User: How can a small protein grip a site built largely from exposed strands, with charged side chains scattered among a few greasy ones? The target is bacterial D-aminoacyl-tRNA deacylase.

Target: MRAVVQRVCLAEVEIEGEHKRSIGRGLLVFLGVAEADAESDAVYLAEKVANLRIFDDPDGRMNLSVRDVDASALVVPNFTLYGDCRKGRRPSYTQAAGAELGNRLYERFVRELQSVIPVQTGEFQATMKVTLRNDGPVTLLLDSRKQF

Starting minibinder: GKIIVPLDENYQAIIEKQDDGSWSATVVPLEGKEDVPPVPWTSDELKNKENPNQSKLTLTVIQGDDVKEKEFILQQ

Here is the predicted structure of the unmutated complex.
């Protein structure tokens, strides 16, 4: 399971012109699910994301987590995090989970993270427009299988 | 379109119509309360499919264990 985590002062997702879901200060999380993933991957990454020390303390040092600063997360499903660009011009997505597993583990990740901070969500398999203001910048790449 | 709504003794919501016809919400301190800490919040605007000039905006504000939710019916 892969996540791209960005520290934001504002993030929002527009879901096919129906919903616009927003957070203030917190994390924008793009989440990709692999076909080889299990529920333990979702639990591991949610705990990791919740405890990343990437918010400034009173001394201006990044010693605080999203939990420590009482901030929110916007979690957007994104299978293209499993895009393999090593061969040809067209990315390959063979590692990405199918619809059933992808949605089930995305929902498990959201439930785990929601247990400790407020979470807004995108919509699985929807067309989405994402707007963010990265505050830093701070951008981190996480992989539950530790390929990076 | 700008709507200012007091939430409590420390915070207010600013709800503003965007150029694209959507609505934004932010939570800021009340005037004279600039010293209060930031408060976590989320919002969800749902457009009415049968009345496209109307949206429902749900604003959630979290202060410790206290979760406050407010709904706004917004017109174009």
């Amino acid at each position: 399971m892969r996540a791209v985590v960005q520290r934001v002062c504002l993030a929002e997702v527009e879901i096919e012109g129906e919903h616009k879901r927003s957070i203030g200060r917190g994390l924008l999380v793009f989440l990709g699910v692999a076909e080889a993933d299990a529920e333990s991957d979702a639990v591991y990454l949610a705990e990791k994301v919740a405890n990343l020390r990437i918010f400034d303390d009173p001394d201006g040092r990044m010693n605080l987590s999203v939990r420590d600063v009482d901030a929110s997360a916007l979690v957007v499903p994104n299978f293209t995090l499993y895009g393999d660009c090593r061969k040809g011009r067209r990315p390959s997505y063979t590692q990405a989970a199918g619809a059933e597993l992808g949605n089930r583990l995305y929902e498990r990740f959201v439930r785990e993270l929601q247990s400790v901070i407020p979470v807004q969500t995108g919509e699985f398999q929807a067309t989405m427009k994402v707007t963010l203001r990265n505050d830093g910048p701070v951008t981190l790449l996480l992989d539950s299988r530790k390929q990076f | 379109g700008k709507i200012i709504v007091p939430l409590d003794e420390n915070y207010q919501a600013i709800i503003e119509k965007q150029d694209d016809g959507s609505w934004s919400a932010t939570v800021v301190p009340l005037e004279g309360k600039e010293d209060v800490p930031p408060v976590p919040w989320t919002s969800d605007e749902l457009k009415n499919k049968e009345n496209p000039n109307q949206s429902k905006l749900t604003l959630t504000v979290i202060q410790g264990d206290d979760v406050k939710e407010k709904e706004f019916i917004l017109q174009q």

Reply: Strands offer backbone hydrogen bonds, while side chains need partners of suitable shape and charge. Here binder residues 43 to 47 pair with target E18 to S22, and binder W41 rests on target I23 and G24. Every structure and binding outcome discussed is computed, with nothing measured.

User: The first candidate has K to P at position 49 and I to L at position 62. What happens?

Reply: Predicted affinity falls sharply, and no reliable complex emerges. Proline cannot keep K49's salt bridge to target E18, and leucine reshapes the contact with target P118. Either could be responsible.

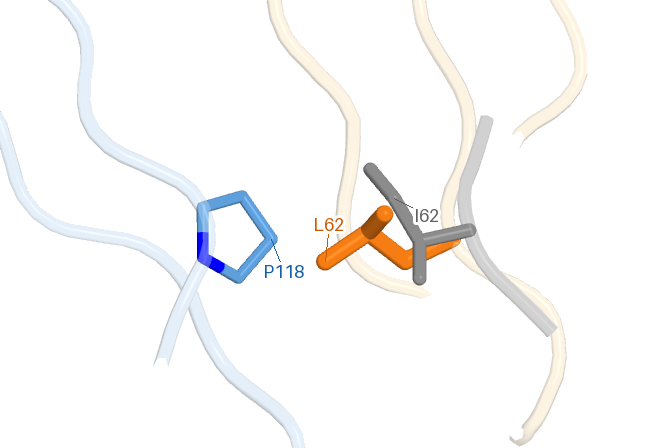
I to L at position 62, overlaid on the earlier pose near target P118, with old side chains gray, new ones orange and target residues blue. Here and below, any dashes link polar atoms that lie close in one sampled model; some don't hold up in repeat predictions, and the text doesn't count them.

User: What about E to Y at position 45, L to P at 46 and I to T at 62?

Reply: Predicted binding is weaker. Tyrosine adds packing against target K20, but proline loses leucine's contact with target E18, and threonine only grazes target P118. Proline also lacks a backbone NH, which may disturb the binder's strand.

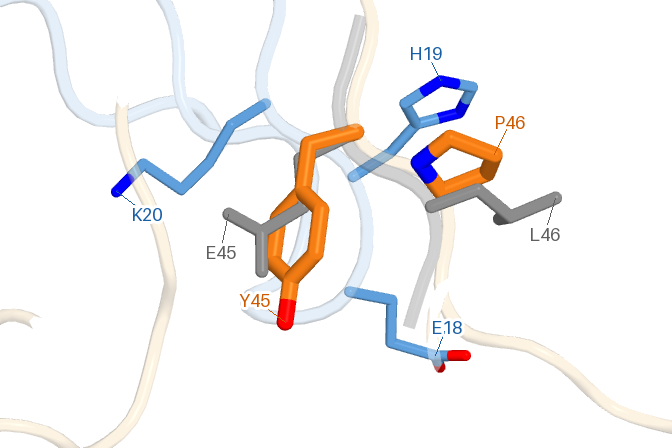
E to Y at 45 and L to P at 46, with target E18, H19 and K20.

User: And D to Y at position 44 with E to L at 45?

Reply: The predicted effect is strongly negative, leaving the binder's placement uncertain. D44 hydrogen-bonds to target H19 and forms a salt bridge with target R21. Losing that acid is a plausible cause, though leucine may contribute.

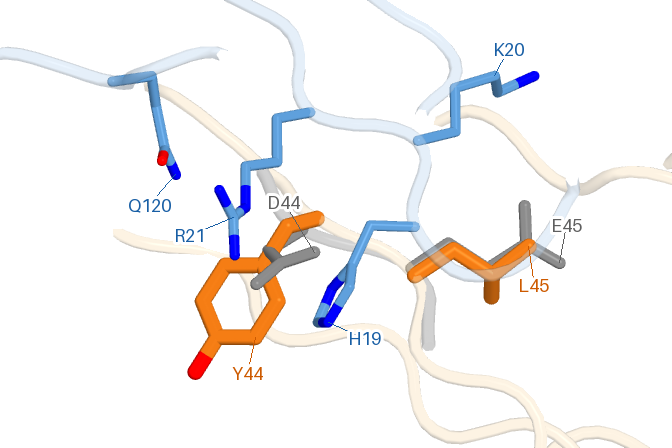
D to Y at 44 and E to L at 45, overlaid on the earlier pose by target H19, K20 and R21.

User: Suppose we take D to N at position 44 and L to W at 46?

Reply: Predicted binding is greatly reduced, with no dependable arrangement. Asparagine keeps aspartate's shape but lacks its charge for target R21, while tryptophan may crowd target E18 and H19, where leucine sits.

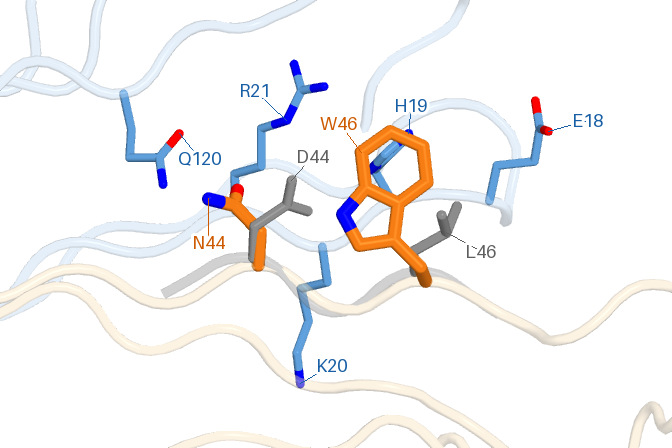
D to N at 44 and L to W at 46, overlaid on the earlier pose by target E18, H19 and R21.

User: How does P to A at position 40 fare with E to Y at 45?

Reply: Predicted affinity rises, making this the baseline. Alanine keeps proline's contact with target A71 but not D70, and neighbouring W41 gains a backbone hydrogen bond to target G24. Tyrosine keeps the strand pairing and lies against target K20, whose long hydrocarbon stem suits a ring. The credit cannot be divided.

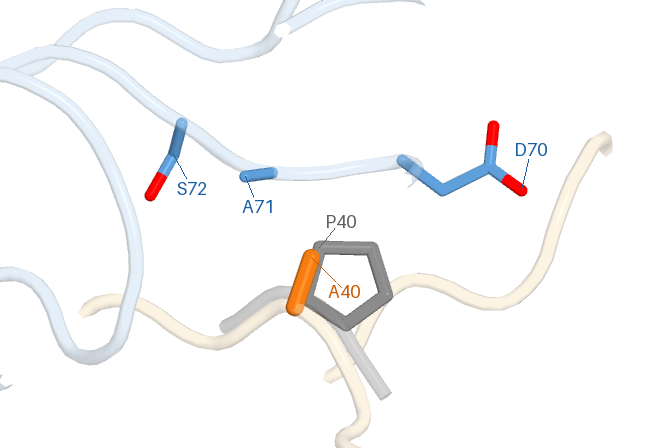
P to A at 40, with target D70, A71 and S72.

User: Next, W to F at position 41 and S to N at 43?

Reply: Predicted binding is far weaker, and the docking becomes uncertain. W41 covers target L10, I23 and G24, which a smaller ring may do poorly. S43 bonds through its backbone to target S22 and Q120, where asparagine might be too bulky.

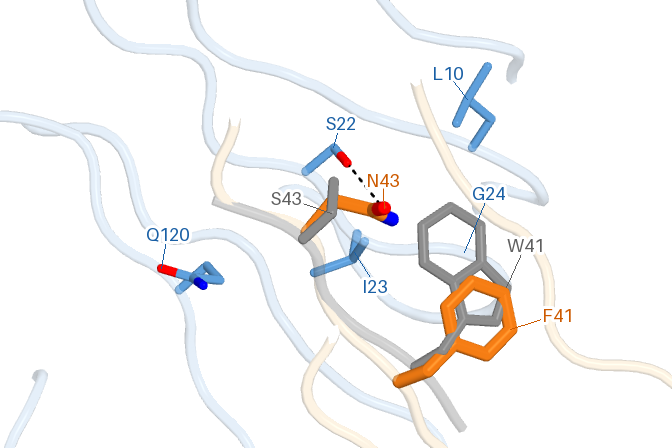
W to F at 41 and S to N at 43, with target L10, S22, I23 and Q120.

User: What follows from S to R at position 24, K to A at 47 and I to V at 62?

Reply: Predicted affinity falls steeply, without a credible complex. Arginine replaces a hydrogen-bond partner of target K20 with a like charge, possibly repelling it. The other substitutions shorten side chains beside target G17 and P118, so the cause stays open.

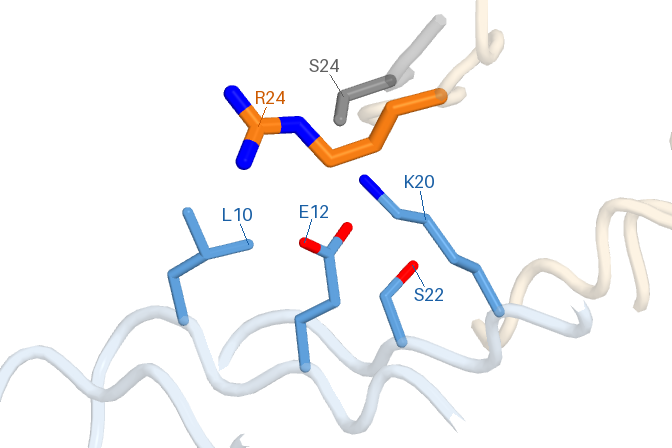
S to R at 24, with target E12, K20 and S22.

User: And W to Y at position 41 with Y to W at 45?

Reply: The predicted effect is heavily negative, with no settled placement. Tyrosine is smaller and more polar than the tryptophan over target L10 and I23, while the new tryptophan adds bulk beside target K20. Being aromatic is apparently insufficient at one position or both.

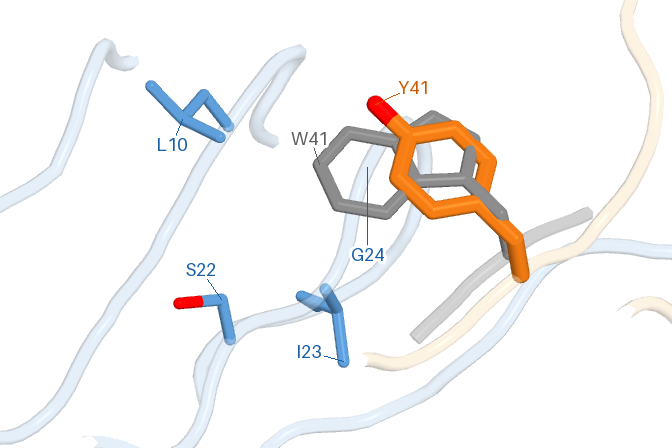
W to Y at 41, with target L10, I23 and G24.

User: What about W to Y at position 23 and Y to D at 45?

Reply: Predicted binding is much weaker. Position 23 loses its backbone hydrogen bond to target K20. Aspartate preserves the strand pairing but gives up the ring's packing and forms no salt bridge with that lysine. Binder S24 also releases it, suggesting that a nearby opposite charge cannot replace a close fit.

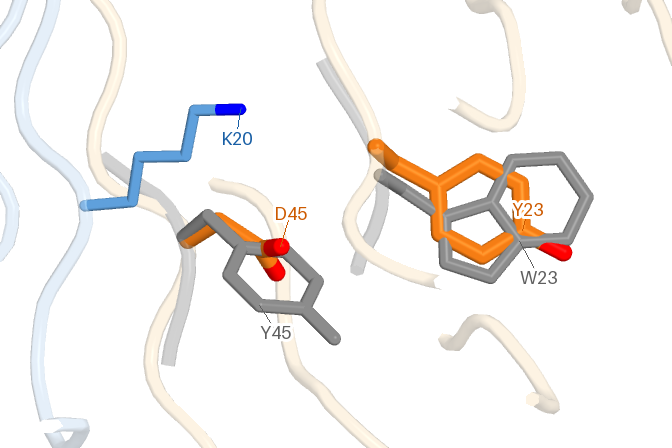
Y to D at 45 and W to Y at 23, with target K20.

User: Then S to L at position 24 and Y to K at 45?

Reply: Predicted affinity falls a long way, and no trustworthy complex forms. Leucine cannot supply serine's hydrogen bond to target K20, and lysine puts a positive charge where the ring lies against it. Both could make that pocket less welcoming.

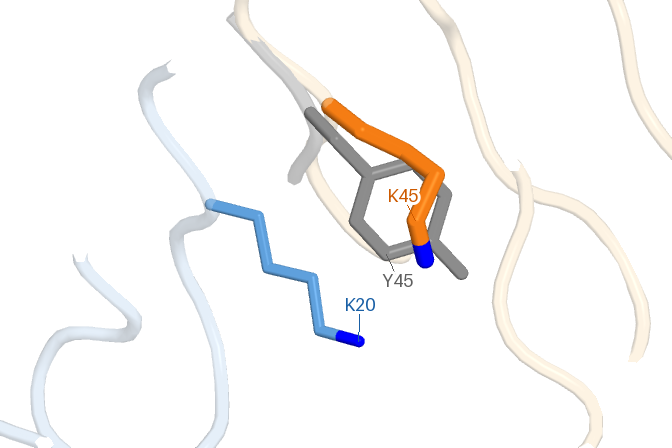
Y to K at 45, with target K20.

User: How about L to P at position 46 and I to T at 62 on this baseline?

Reply: Predicted binding is reduced. The new side chains still touch target H19 and P118, respectively, but hydrogen bonds from binder S24 to target K20 and binder K47 to target G17 disappear. Proline may be distorting the end of the strand.

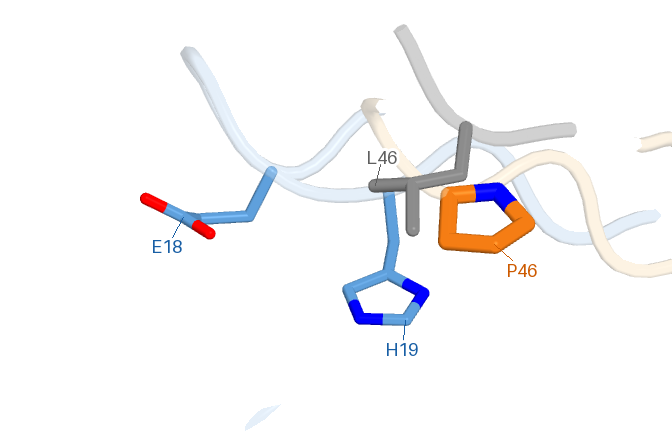
L to P at 46, with target E18 and H19.

User: And S to T at position 22 with I to T at 62?

Reply: Predicted binding is improved, and both substitutions enter the baseline. T22 keeps serine's hydrogen bond to target K20 and adds packing, plausibly through its extra methyl group. T62 still meets target P118. Its presence here points toward proline as the previous candidate's problem.

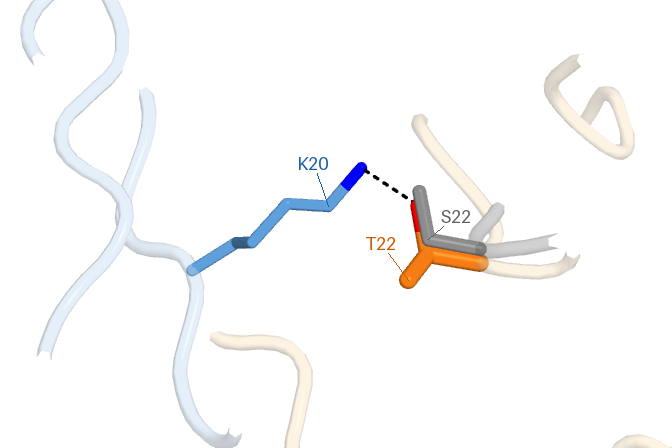
S to T at 22, with target K20.

User: What do K to Y at position 47 and S to A at 55 do?

Reply: Predicted binding is essentially unchanged, so the baseline stays. Tyrosine trades a hydrogen bond to target G17 for one to target E14 and packs along target G17 to H19. Position 55 makes no lasting contact. Additional contacts need not raise predicted affinity.

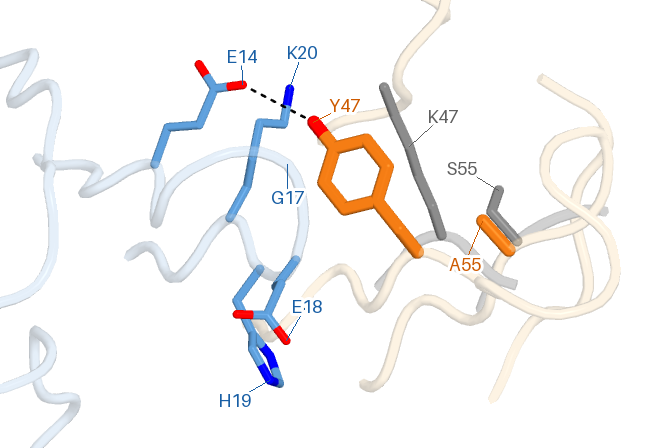
K to Y at 47 and S to A at 55, with target E14, G17, E18 and H19.

User: Consider S to Y at position 43, D to V at 44 and L to R at 46.

Reply: The predicted effect is severely negative, and the binder finds no convincing position. Tyrosine may crowd the pairing with target S22, valine removes the salt bridge to target R21, and arginine brings charge to leucine's place on target H19.

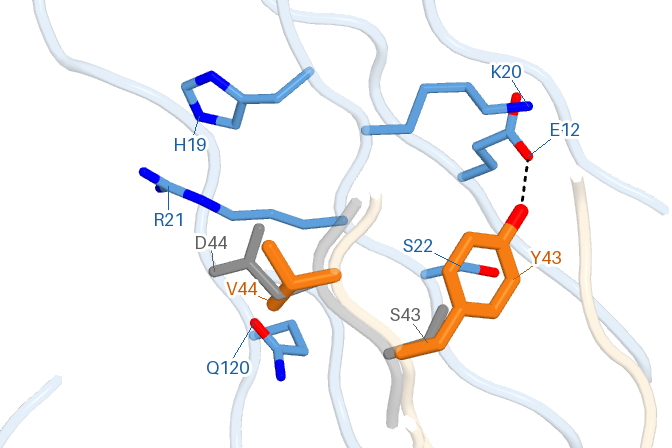
S to Y at 43 and D to V at 44, with target H19, R21, S22 and Q120.

User: What about A to D at position 40, S to A at 43 and K to Q at 49?

Reply: Predicted affinity stays about level, and nothing is carried forward. D40 swaps a backbone bond to target D70 for a hydrogen bond to target S72. A43 retains both of serine's backbone bonds, suggesting that smallness matters more than the hydroxyl. Q49, like lysine, only brushes target E18. Binder D44 loses its salt bridge, so that pairing may not be indispensable.

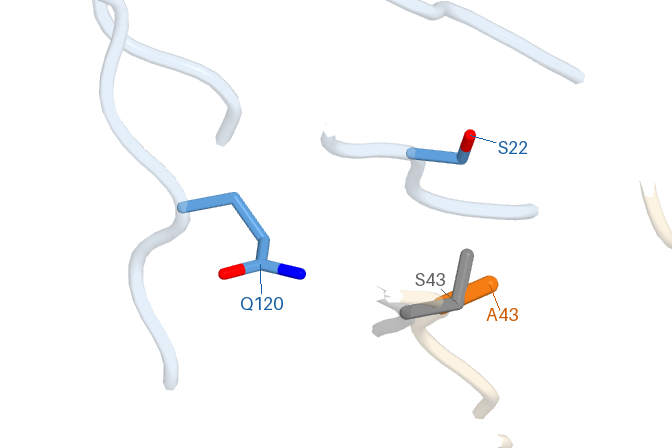
S to A at 43, with target S22 and Q120.

User: And P to S at position 38 with T to I at 42?

Reply: Predicted binding is drastically reduced, with the arrangement unresolved. Serine removes the proline ring resting on target R25 and may loosen the binder's loop. Isoleucine adds branched bulk where threonine meets target I23 and Q120, perhaps fitting poorly.

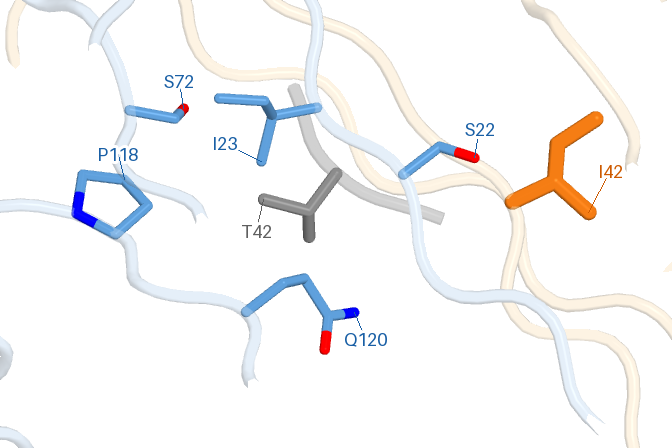
T to I at 42, overlaid on the earlier pose by target I23, P118 and Q120.

User: How do Q to E at position 18, T to M at 42 and E to K at 69 fare?

Reply: Predicted binding is stronger, and all three join the baseline. Methionine keeps the contacts with target I23 and Q120 and reaches target P118 and V119, as suits a flexible, greasy chain. Position 18 still scarcely meets target K20, and 69 has no stable contact. Methionine is the likeliest contributor, though not isolated.

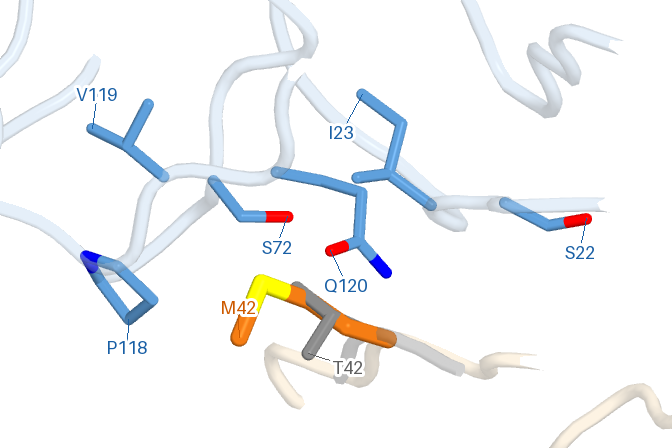
T to M at 42, with target I23, P118, V119 and Q120.

User: What about Y to R at position 11 and K to N at 47?

Reply: The predicted effect is positive, and both are kept. N47 retains the backbone pairing with target E18, packs against it and adds a hydrogen bond to the backbone of target G17. A short amide may suit this turn, even as binder K49 loses its salt bridge to target E18. Position 11 has no persistent contact, but an indirect effect remains possible.

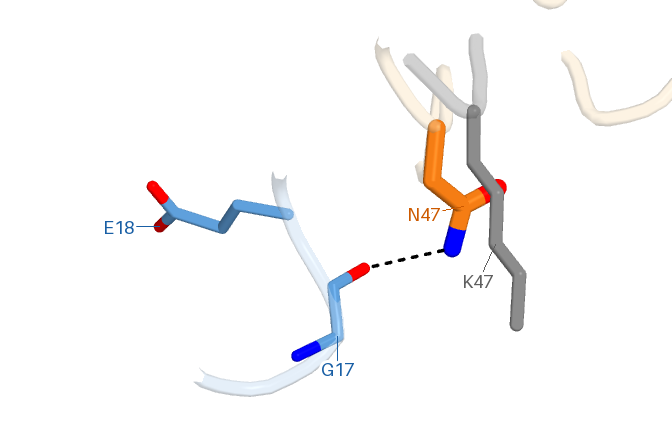
K to N at 47, with target G17 and E18.

User: Which design is best overall, and what does this target want?

Reply: That last candidate is best, with a confidently modelled interface and predicted binding far stronger than at the start.

Final binder: GKIIVPLDENRQAIIEKEDDGTWSATVVPLEGKEDVPPVAWMSDYLNNKENPNQSKLTLTVTQGDDVKKKEFILQQ

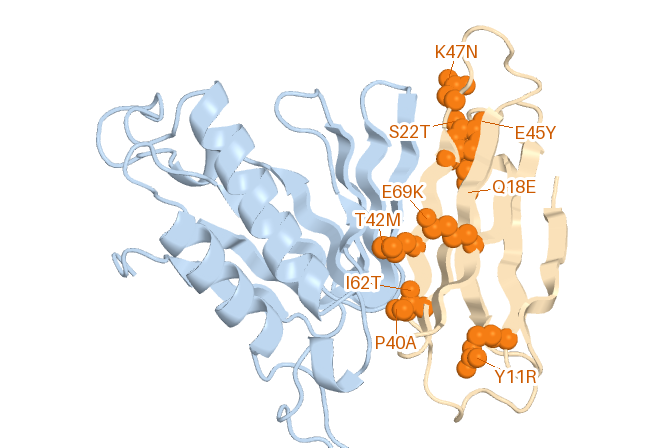
The final complex, with the target pale blue, the binder pale orange and side chains that differ from the start as orange spheres.

The predictions favor a binder strand, positions 41 to 47, paired with target E18 to G24. It carries tryptophan at 41 over target L10 and I23, flexible methionine at 42 reaching target P118 and V119, a small residue at 43, aspartate at 44 by target H19 and R21, leucine at 46, and asparagine at 47 by target G17. Binder T22, W23 and Y45 surround target K20 with hydrogen bonds and packing, while binder P38, A40 and T62 support the edges.

Because substitutions come in groups, the cautions are inferences: avoid proline at 46, bulk at 43, smaller rings at 41, removing the acid at 44, and positive charge at 24 or 45 beside target K20.